The target, a bacterial DUF7716 domain-containing protein, had this sequence: MNSANFKHKIYLIEDFIQLVKQKIERSEKYDPTFFYAIYTKEDSLFLGQKILISNTVSVSDDDSEIYPEDVIAHRFSYSCSDENIQDVIDLAIQQKPNATDGELVHALNHYLEKDNFLDLN

The starting design was an 82-residue minibinder: VSRYRFLVEVTVKGVTVTIELDDVPEEEGVVSLKQPARVAGRTVSARAVFFDGEWYATVEVKRPKRPPRQLVFTATPVEEIQ

Predicted structure:
Amino acid sequence: MNSANFKHKIYLIEDFIQLVKQKIERSEKYDPTFFYAIYTKEDSLFLGQKILISNTVSVSDDDSEIYPEDVIAHRFSYSCSDENIQDVIDLAIQQKPNATDGELVHALNHYLEKDNFLDLN
Amino acid sequence: VSRYRFLVEVTVKGVTVTIELDDVPEEEGVVSLKQPARVAGRTVSARAVFFDGEWYATVEVKRPKRPPRQLVFTATPVEEIQ
């Protein structure tokens, strides 16, 4: 998958989690073209949910926010950063290589709500 | 392998702190994360990156349940002497 081909698309969350598990939506080296954020229409994450993957939000010195055009057009809201999902999924798979997509979504919700990682042991 | 140290000044709502990044290896465009710091009620993290032949400091100012603010500026490593 090319650096720009995975963005500006709506996924089922479990389908995007598969890309994150395979690490094909990120670069091993510093490459800003791979930076993204996750956008949702719901306050929490769940299996079967549609999510939008798009560019990051631009935040200025006065805390004003500029959203990508596709986020605005489809009326999505910010959910989490690429680092959030990457760190959660990487740690969860390290702890439990056979973790289900449901367990991975649960781990991500826990992190976003509690600002710490879920222990899947 | 050479290791570098960076001093990064961050200003948040008029409060300025210096964040130190150390143990940054020379041979990679390496992201180095330091223990997050608190500045003016915000959590701040910083890292050094090597990109297009130059070092940069990237700073992330986290906000509760909001997209983070990101700052980038050029950085010069400080030589480590014991």

The site combined acidic side chains with surfaces suited to nonpolar packing. Target Asp61, Asp63 and Glu65 formed salt bridges with binder arginines, and binder Pro67 rested against target Val57, Glu65 and Tyr78. Binder Val49 and Phe51 covered a patch formed by target Tyr30 and Pro32. All structures and outcomes described here were computed, and none was measured at the bench. Each round altered the parent, meaning the best design up to that point.

## Round 1: Glu20Pro

Glu20Pro, in binder strand 2, came out far ahead in the prediction and was carried forward. Neither residue touched the target consistently, but elsewhere binder Glu28 and Val31 gained packing against target Lys29 and Tyr30, and binder Lys34 paired with target Glu83. Proline restricts the backbone, so it may have helped indirectly by adjusting the fold.

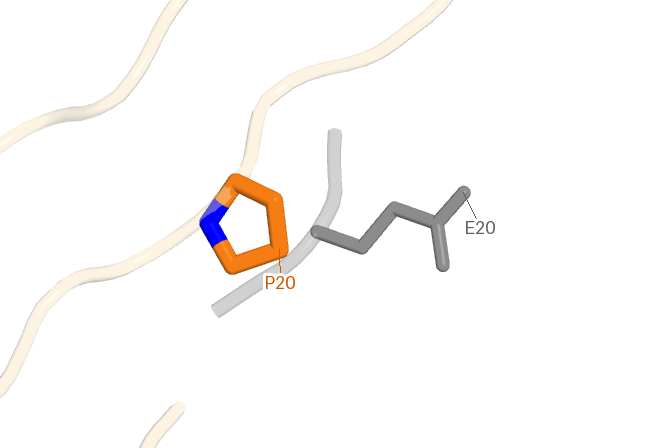
Glu20Pro, with the old side chain gray and the new orange; target residues, blue in close-ups, are too distant to appear here. Here and below, any dashes link polar atoms that lie close in one sampled model; a bond that most other predictions lack is treated as absent in the text.

## Round 2: Val39Ala/Pro68Ala

The calculation favored Val39Ala/Pro68Ala, which became the parent. Position 39 had no lasting target contact, while loop position 68 exchanged packing against target Tyr78 for a glancing touch on Val59. Binder Lys13 gained a hydrogen bond to the backbone of target Asp61. Neither swap could be credited alone.

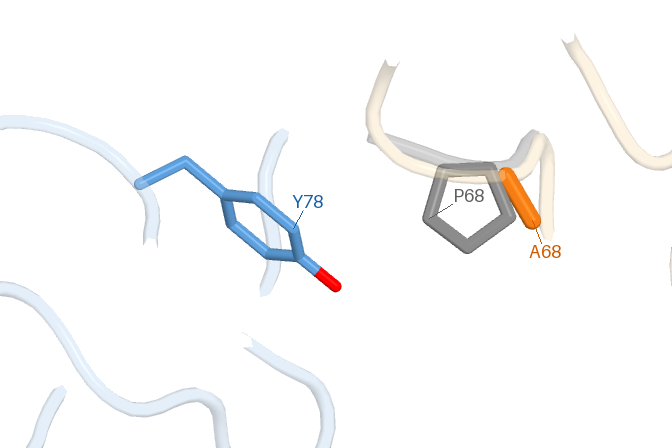
Pro68Ala beside target Tyr78.

## Round 3: Pro36Lys

Pro36Lys was predicted to be tolerated, without benefit, and the parent stayed. Neither side chain at this strand 3 position engaged the target steadily, and the contacts that shifted elsewhere had little net effect.

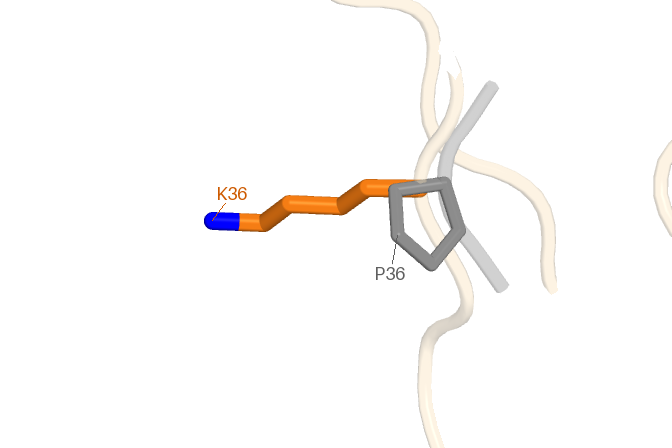
Pro36Lys, with no target residue near enough to draw.

## Round 4: Lys13Arg

Lys13Arg was predicted to bind more weakly. The binder loop's backbone still bonded to target Asp61, but lysine's hydrogen bond to that residue's backbone and its salt bridge with target Asp63 disappeared. Since the charge was preserved, side-chain geometry probably mattered.

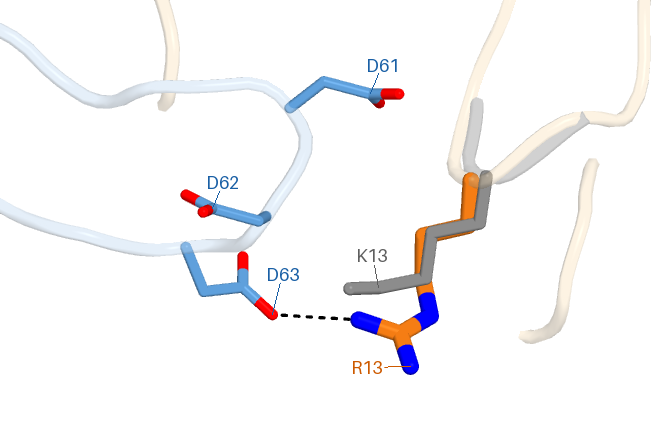
Lys13Arg with target Asp61, Asp62 and Asp63.

## Round 5: Arg63Leu/Val72Pro

Arg63Leu/Val72Pro came out far behind in the prediction, which could not place the binder reliably. In the parent, Arg63 had formed salt bridges with target Asp63 and Glu65, and Val72 had lain against target Pro32 and Phe35. Removing the charge or disrupting strand 6 with proline could each have been responsible.

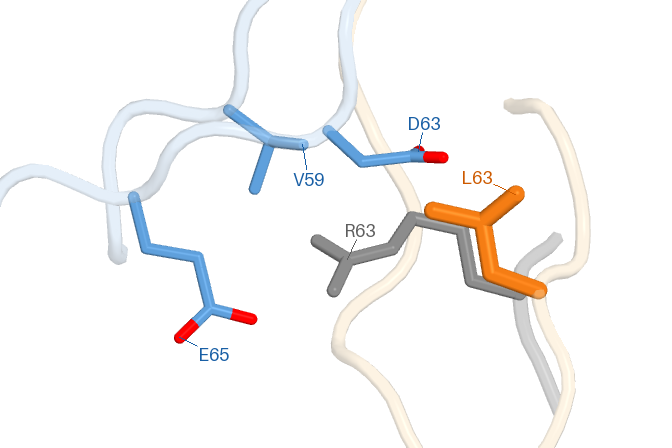
Arg63Leu, overlaid on the parent's pose, with target Val59, Asp63 and Glu65.

## Round 6: Glu26Arg

Glu26Arg left the prediction essentially unchanged and was not kept. This binder loop position made no persistent target contact with either charge, so the extra arginine apparently found no acidic partner.

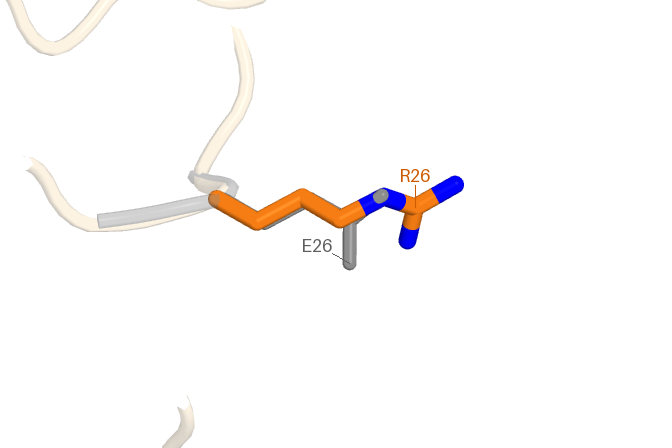
Glu26Arg, with no target residue in drawing range.

## Round 7: Lys13His

Lys13His came out level in the prediction, leaving the parent in place. Histidine retained the hydrogen bonds to target Asp61, packed against it, and replaced the salt bridge to target Asp63 with a hydrogen bond. Set beside the arginine result, this suggested that well-placed hydrogen bonds mattered more here than a full positive charge.

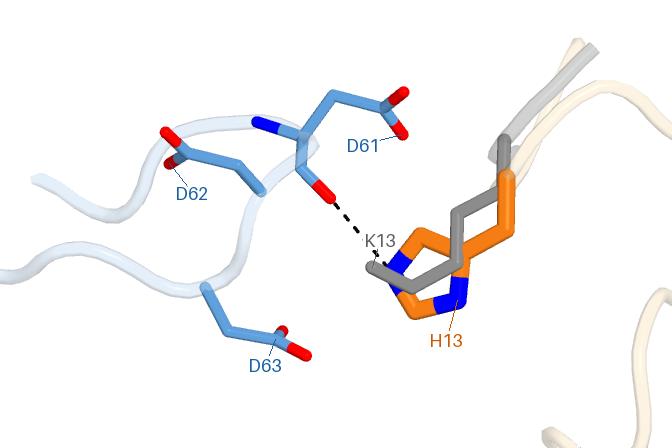
Lys13His with target Asp61, Asp62 and Asp63.

## Round 8: Glu28Trp

The calculation neither favored nor disfavored Glu28Trp, and it was not adopted. Where glutamate had only grazed target Lys29, tryptophan packed against it and made a backbone hydrogen bond. Binder Phe51 gained contact with target Tyr30, but binder Thr58 left target Pro32, perhaps offsetting the gains.

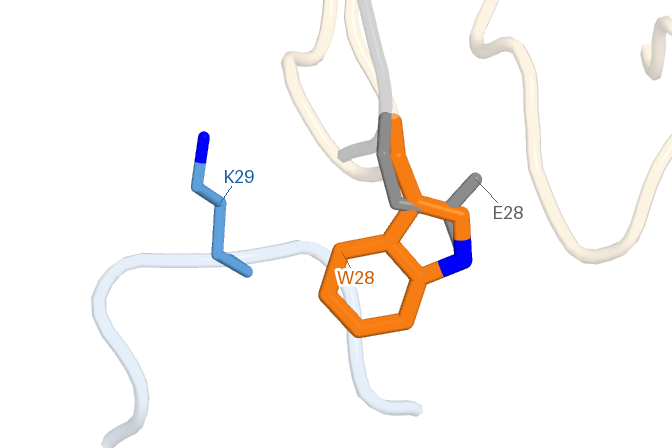
Glu28Trp beside target Lys29, with the parent overlaid on the new pose.

## Round 9: Arg69Ile

Arg69Ile, in strand 6, was expected to be a weaker binder. Arginine had stretched along target Val59, Ser60 and Asp61, bonding to the Val59 backbone and pairing with the Asp61 carboxylate. Isoleucine, lacking polar side-chain atoms, kept only the Val59 packing. Binder Lys13 also lost its bonds to Asp61, and new polar contacts elsewhere apparently did not compensate.

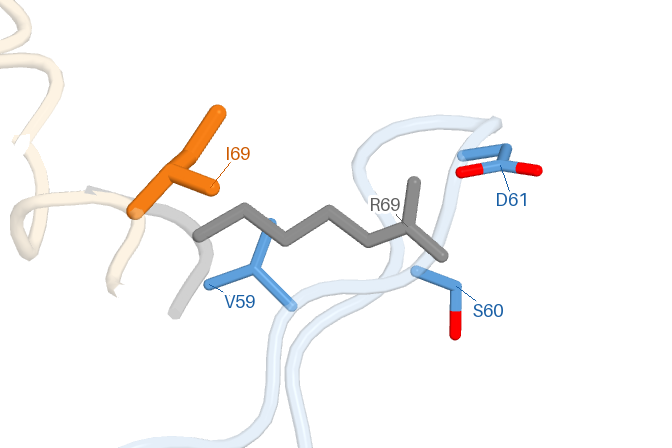
Arg69Ile with target Val59, Ser60 and Asp61.

## Round 10: Arg66Tyr

Arg66Tyr was predicted to be severely damaging. The loop arginine had made a salt bridge with target Glu65 and a hydrogen bond to Tyr67, whereas tyrosine merely brushed target Glu65 and Tyr78. The binder shifted, and its Gly29 lost a backbone bond to target Tyr30, suggesting that Arg66 helped orient the whole interface.

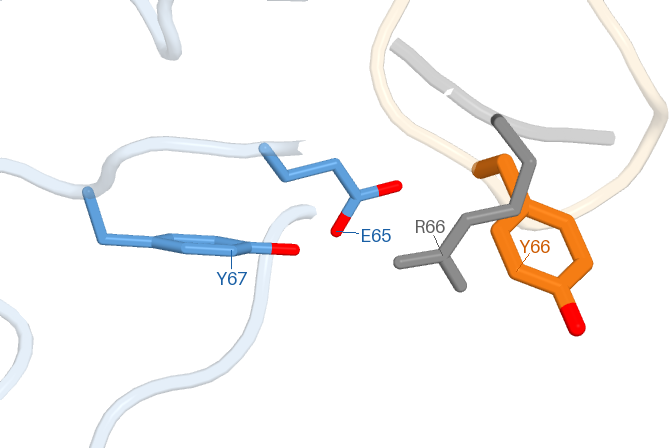
Arg66Tyr with target Glu65 and Tyr67.

## Round 11: Lys13Asp/Phe51Glu

Lys13Asp/Phe51Glu was disfavored by the calculation. Aspartate lost lysine's hold on target Asp61 and Asp63, plausibly through charge repulsion. Glutamate touched target Tyr30 instead of Asp31 and Pro32, and binder Val49, Tyr56 and Thr58 also came off Pro32. Either swap might have caused the setback.

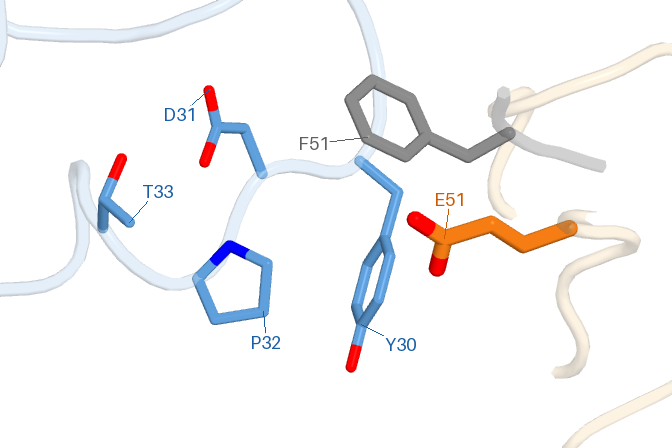
Phe51Glu with target Tyr30, Asp31, Pro32 and Thr33.

## Round 12: Arg69Lys

Arg69Lys fell behind the parent in the prediction. Lysine bonded to the backbones of target Ser60 and Asp61, but its salt bridge went to Asp63 rather than Asp61. The binder moved, and its Lys13 lost its bonds to both aspartates. A positive charge alone seemed unable to replace arginine's reach and branched hydrogen-bonding tip.

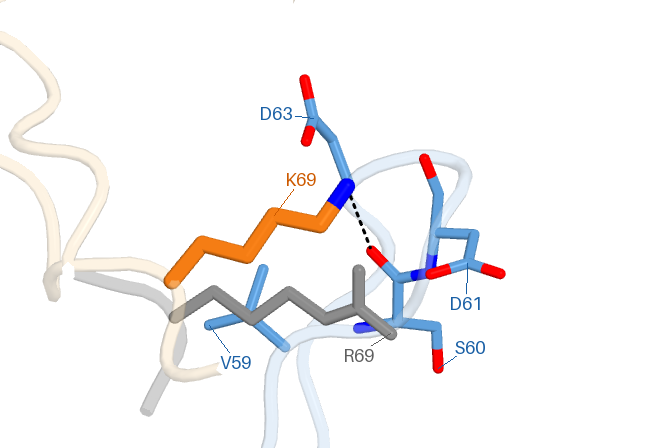
Arg69Lys with target Val59, Ser60, Asp61 and Asp63.

## Round 13: Arg63Trp/Arg69Lys

Arg63Trp/Arg69Lys was predicted to bind much more weakly. Tryptophan still touched target Val59 but could not form salt bridges with Asp63 and Glu65, while binder Lys69 paired with target Asp61. Because Arg69Lys alone had cost less, the additional damage pointed to the replacement of Arg63.

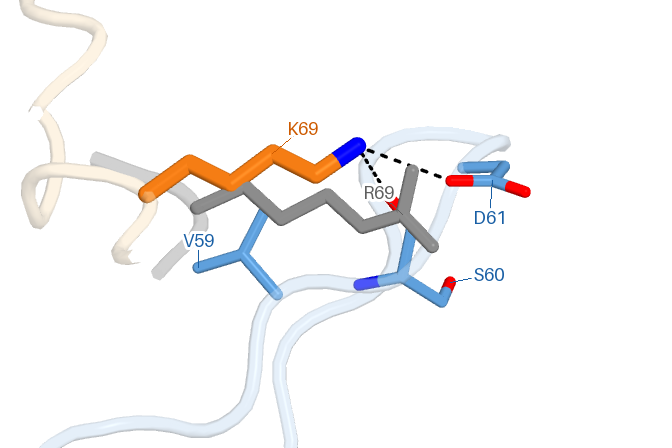
Arg69Lys in the double swap, with target Val59, Ser60 and Asp61.

## Round 14: Val12Ile/Lys34Arg

Val12Ile/Lys34Arg was predicted to be tolerated but did not displace the parent. Both swaps preserved the local chemistry: position 12 still skimmed target Asp61, and position 34 kept its salt bridge with target Glu83.

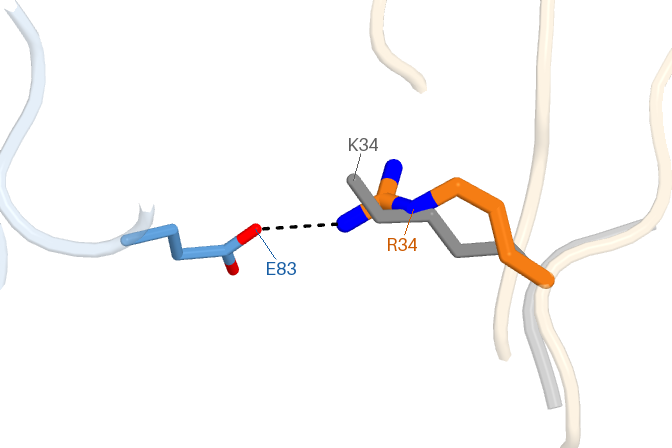
Lys34Arg beside target Glu83.

## Round 15: Tyr56Arg

Tyr56Arg, in strand 5, was predicted to bind more tightly and became the parent. Tyrosine had rested on target Pro32 and Thr33; arginine instead packed against target Tyr30 and hydrogen-bonded to it. Binder Phe51 and Thr58 also gained contact with Tyr30. This clustering around the aromatic residue probably outweighed losses such as binder Val49's contact with target Pro32.

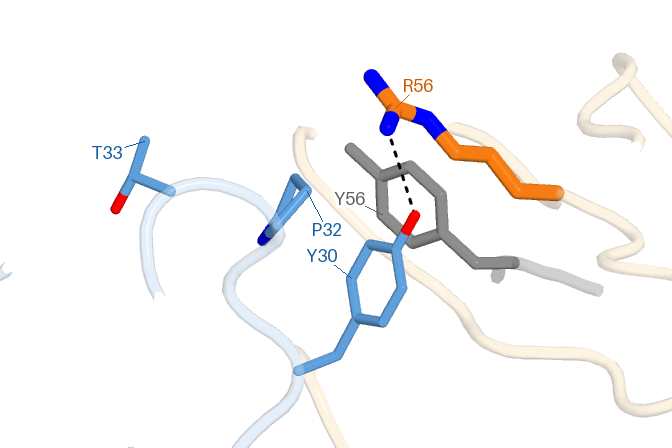
Tyr56Arg with target Tyr30, Pro32 and Thr33.

## Round 16: Gly29Lys

The calculation disfavored Gly29Lys. Lysine touched target Glu28, but glycine's backbone-to-backbone hydrogen bond with target Tyr30 vanished, as did binder Val31's packing and binder Arg56's hydrogen bond there. Glycine may have allowed a close approach of the loop that a larger residue hindered.

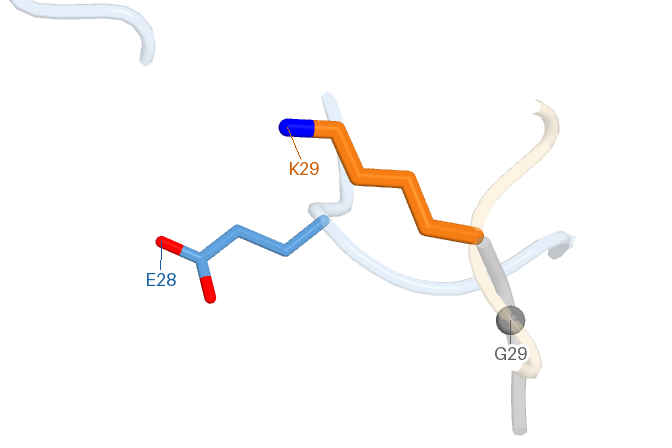
Gly29Lys beside target Glu28, with the parent overlaid on the new pose.

## Round 17: Pro36Lys/Arg42Tyr

Pro36Lys/Arg42Tyr was strongly disfavored by the calculation, and no dependable binding arrangement emerged. In the parent, Arg42 had paired with target Asp63, while Pro36 had no stable contact. Pro36Lys had been tolerated in an earlier parent, so suspicion fell on the tyrosine or on the combination.

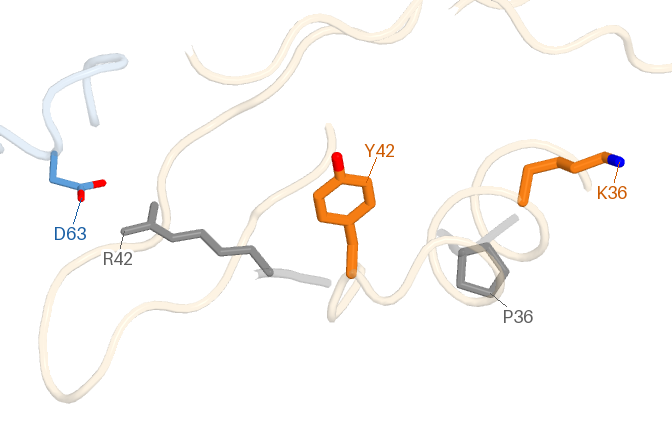
Arg42Tyr and Pro36Lys, overlaid on the parent's pose, with target Asp63.

## Round 18: Arg42Ile

Arg42Ile, in strand 4, came out about even in the prediction and was not kept. Its salt bridge with target Asp63 was lost, as was binder Arg69's with target Asp61, while binder Val30 gained contact with target Lys29. The Arg42 bridge thus appeared dispensable, and its loss alone could not explain the previous round.

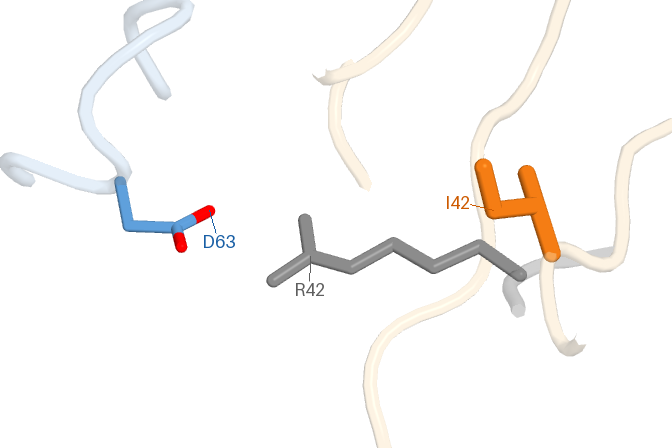
Arg42Ile beside target Asp63.

## Round 19: Phe51Leu/Arg63Tyr

Phe51Leu/Arg63Tyr was expected to be a far weaker binder. Leucine kept contact with target Tyr30 but not Pro32, and tyrosine retained none of arginine's interactions with target Val59, Asp63 and Glu65. Binder Arg56 also let go of target Tyr30. Both parts of the interface suffered, and the swaps' contributions could not be separated.

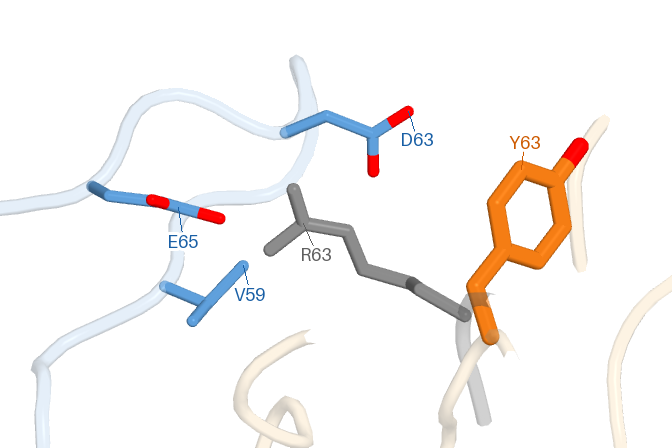
Arg63Tyr with target Val59, Asp63 and Glu65.

## The final design and its target

The best design came from round 15 and carried Glu20Pro/Val39Ala/Tyr56Arg/Pro68Ala: VSRYRFLVEVTVKGVTVTIPLDDVPEEEGVVSLKQPARAAGRTVSARAVFFDGEWRATVEVKRPKRPARQLVFTATPVEEIQ

It came out far ahead of the starting design in the prediction, with a confidently modelled interface.

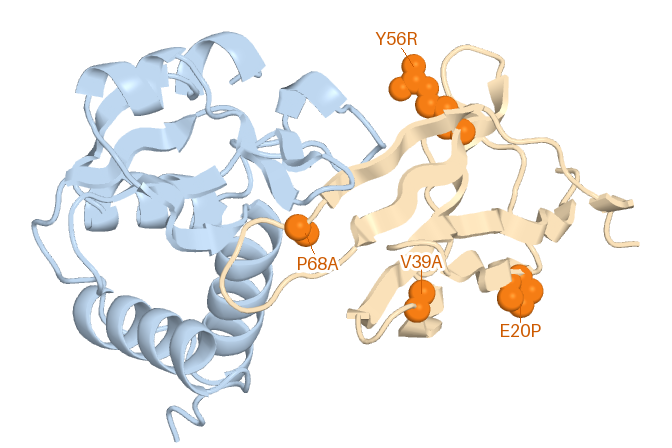
The final complex, with the target pale blue, the binder pale orange and side chains changed from the start as orange spheres.

Along the target's acidic stretch from Asp61 to Glu65, the predictions favored arginine at binder positions 63, 66 and 69, although position 63 was changed only in double swaps. Binder position 13 called for a well-fitted hydrogen-bond donor, either lysine or histidine. Lysine or arginine served at position 34, opposite target Glu83, while position 42 could do without its charge.

Around target Tyr30 and Pro32, the predictions favored binder Gly29 for its backbone bond and Arg56 for combined packing and hydrogen bonding, with less direct support for aromatic Phe51. They also favored Pro20, which lacked steady target contact, and the Ala39/Ala68 pair. The changes they argued against were uncharged residues at binder positions 63, 66 or 69, lysine at 29, acids at 13 and 51 together, and Pro36Lys combined with Arg42Tyr. Even charge-preserving Lys13Arg and Arg69Lys were disfavored, suggesting that this target rewarded the precise placement of polar groups more than positive charge as such.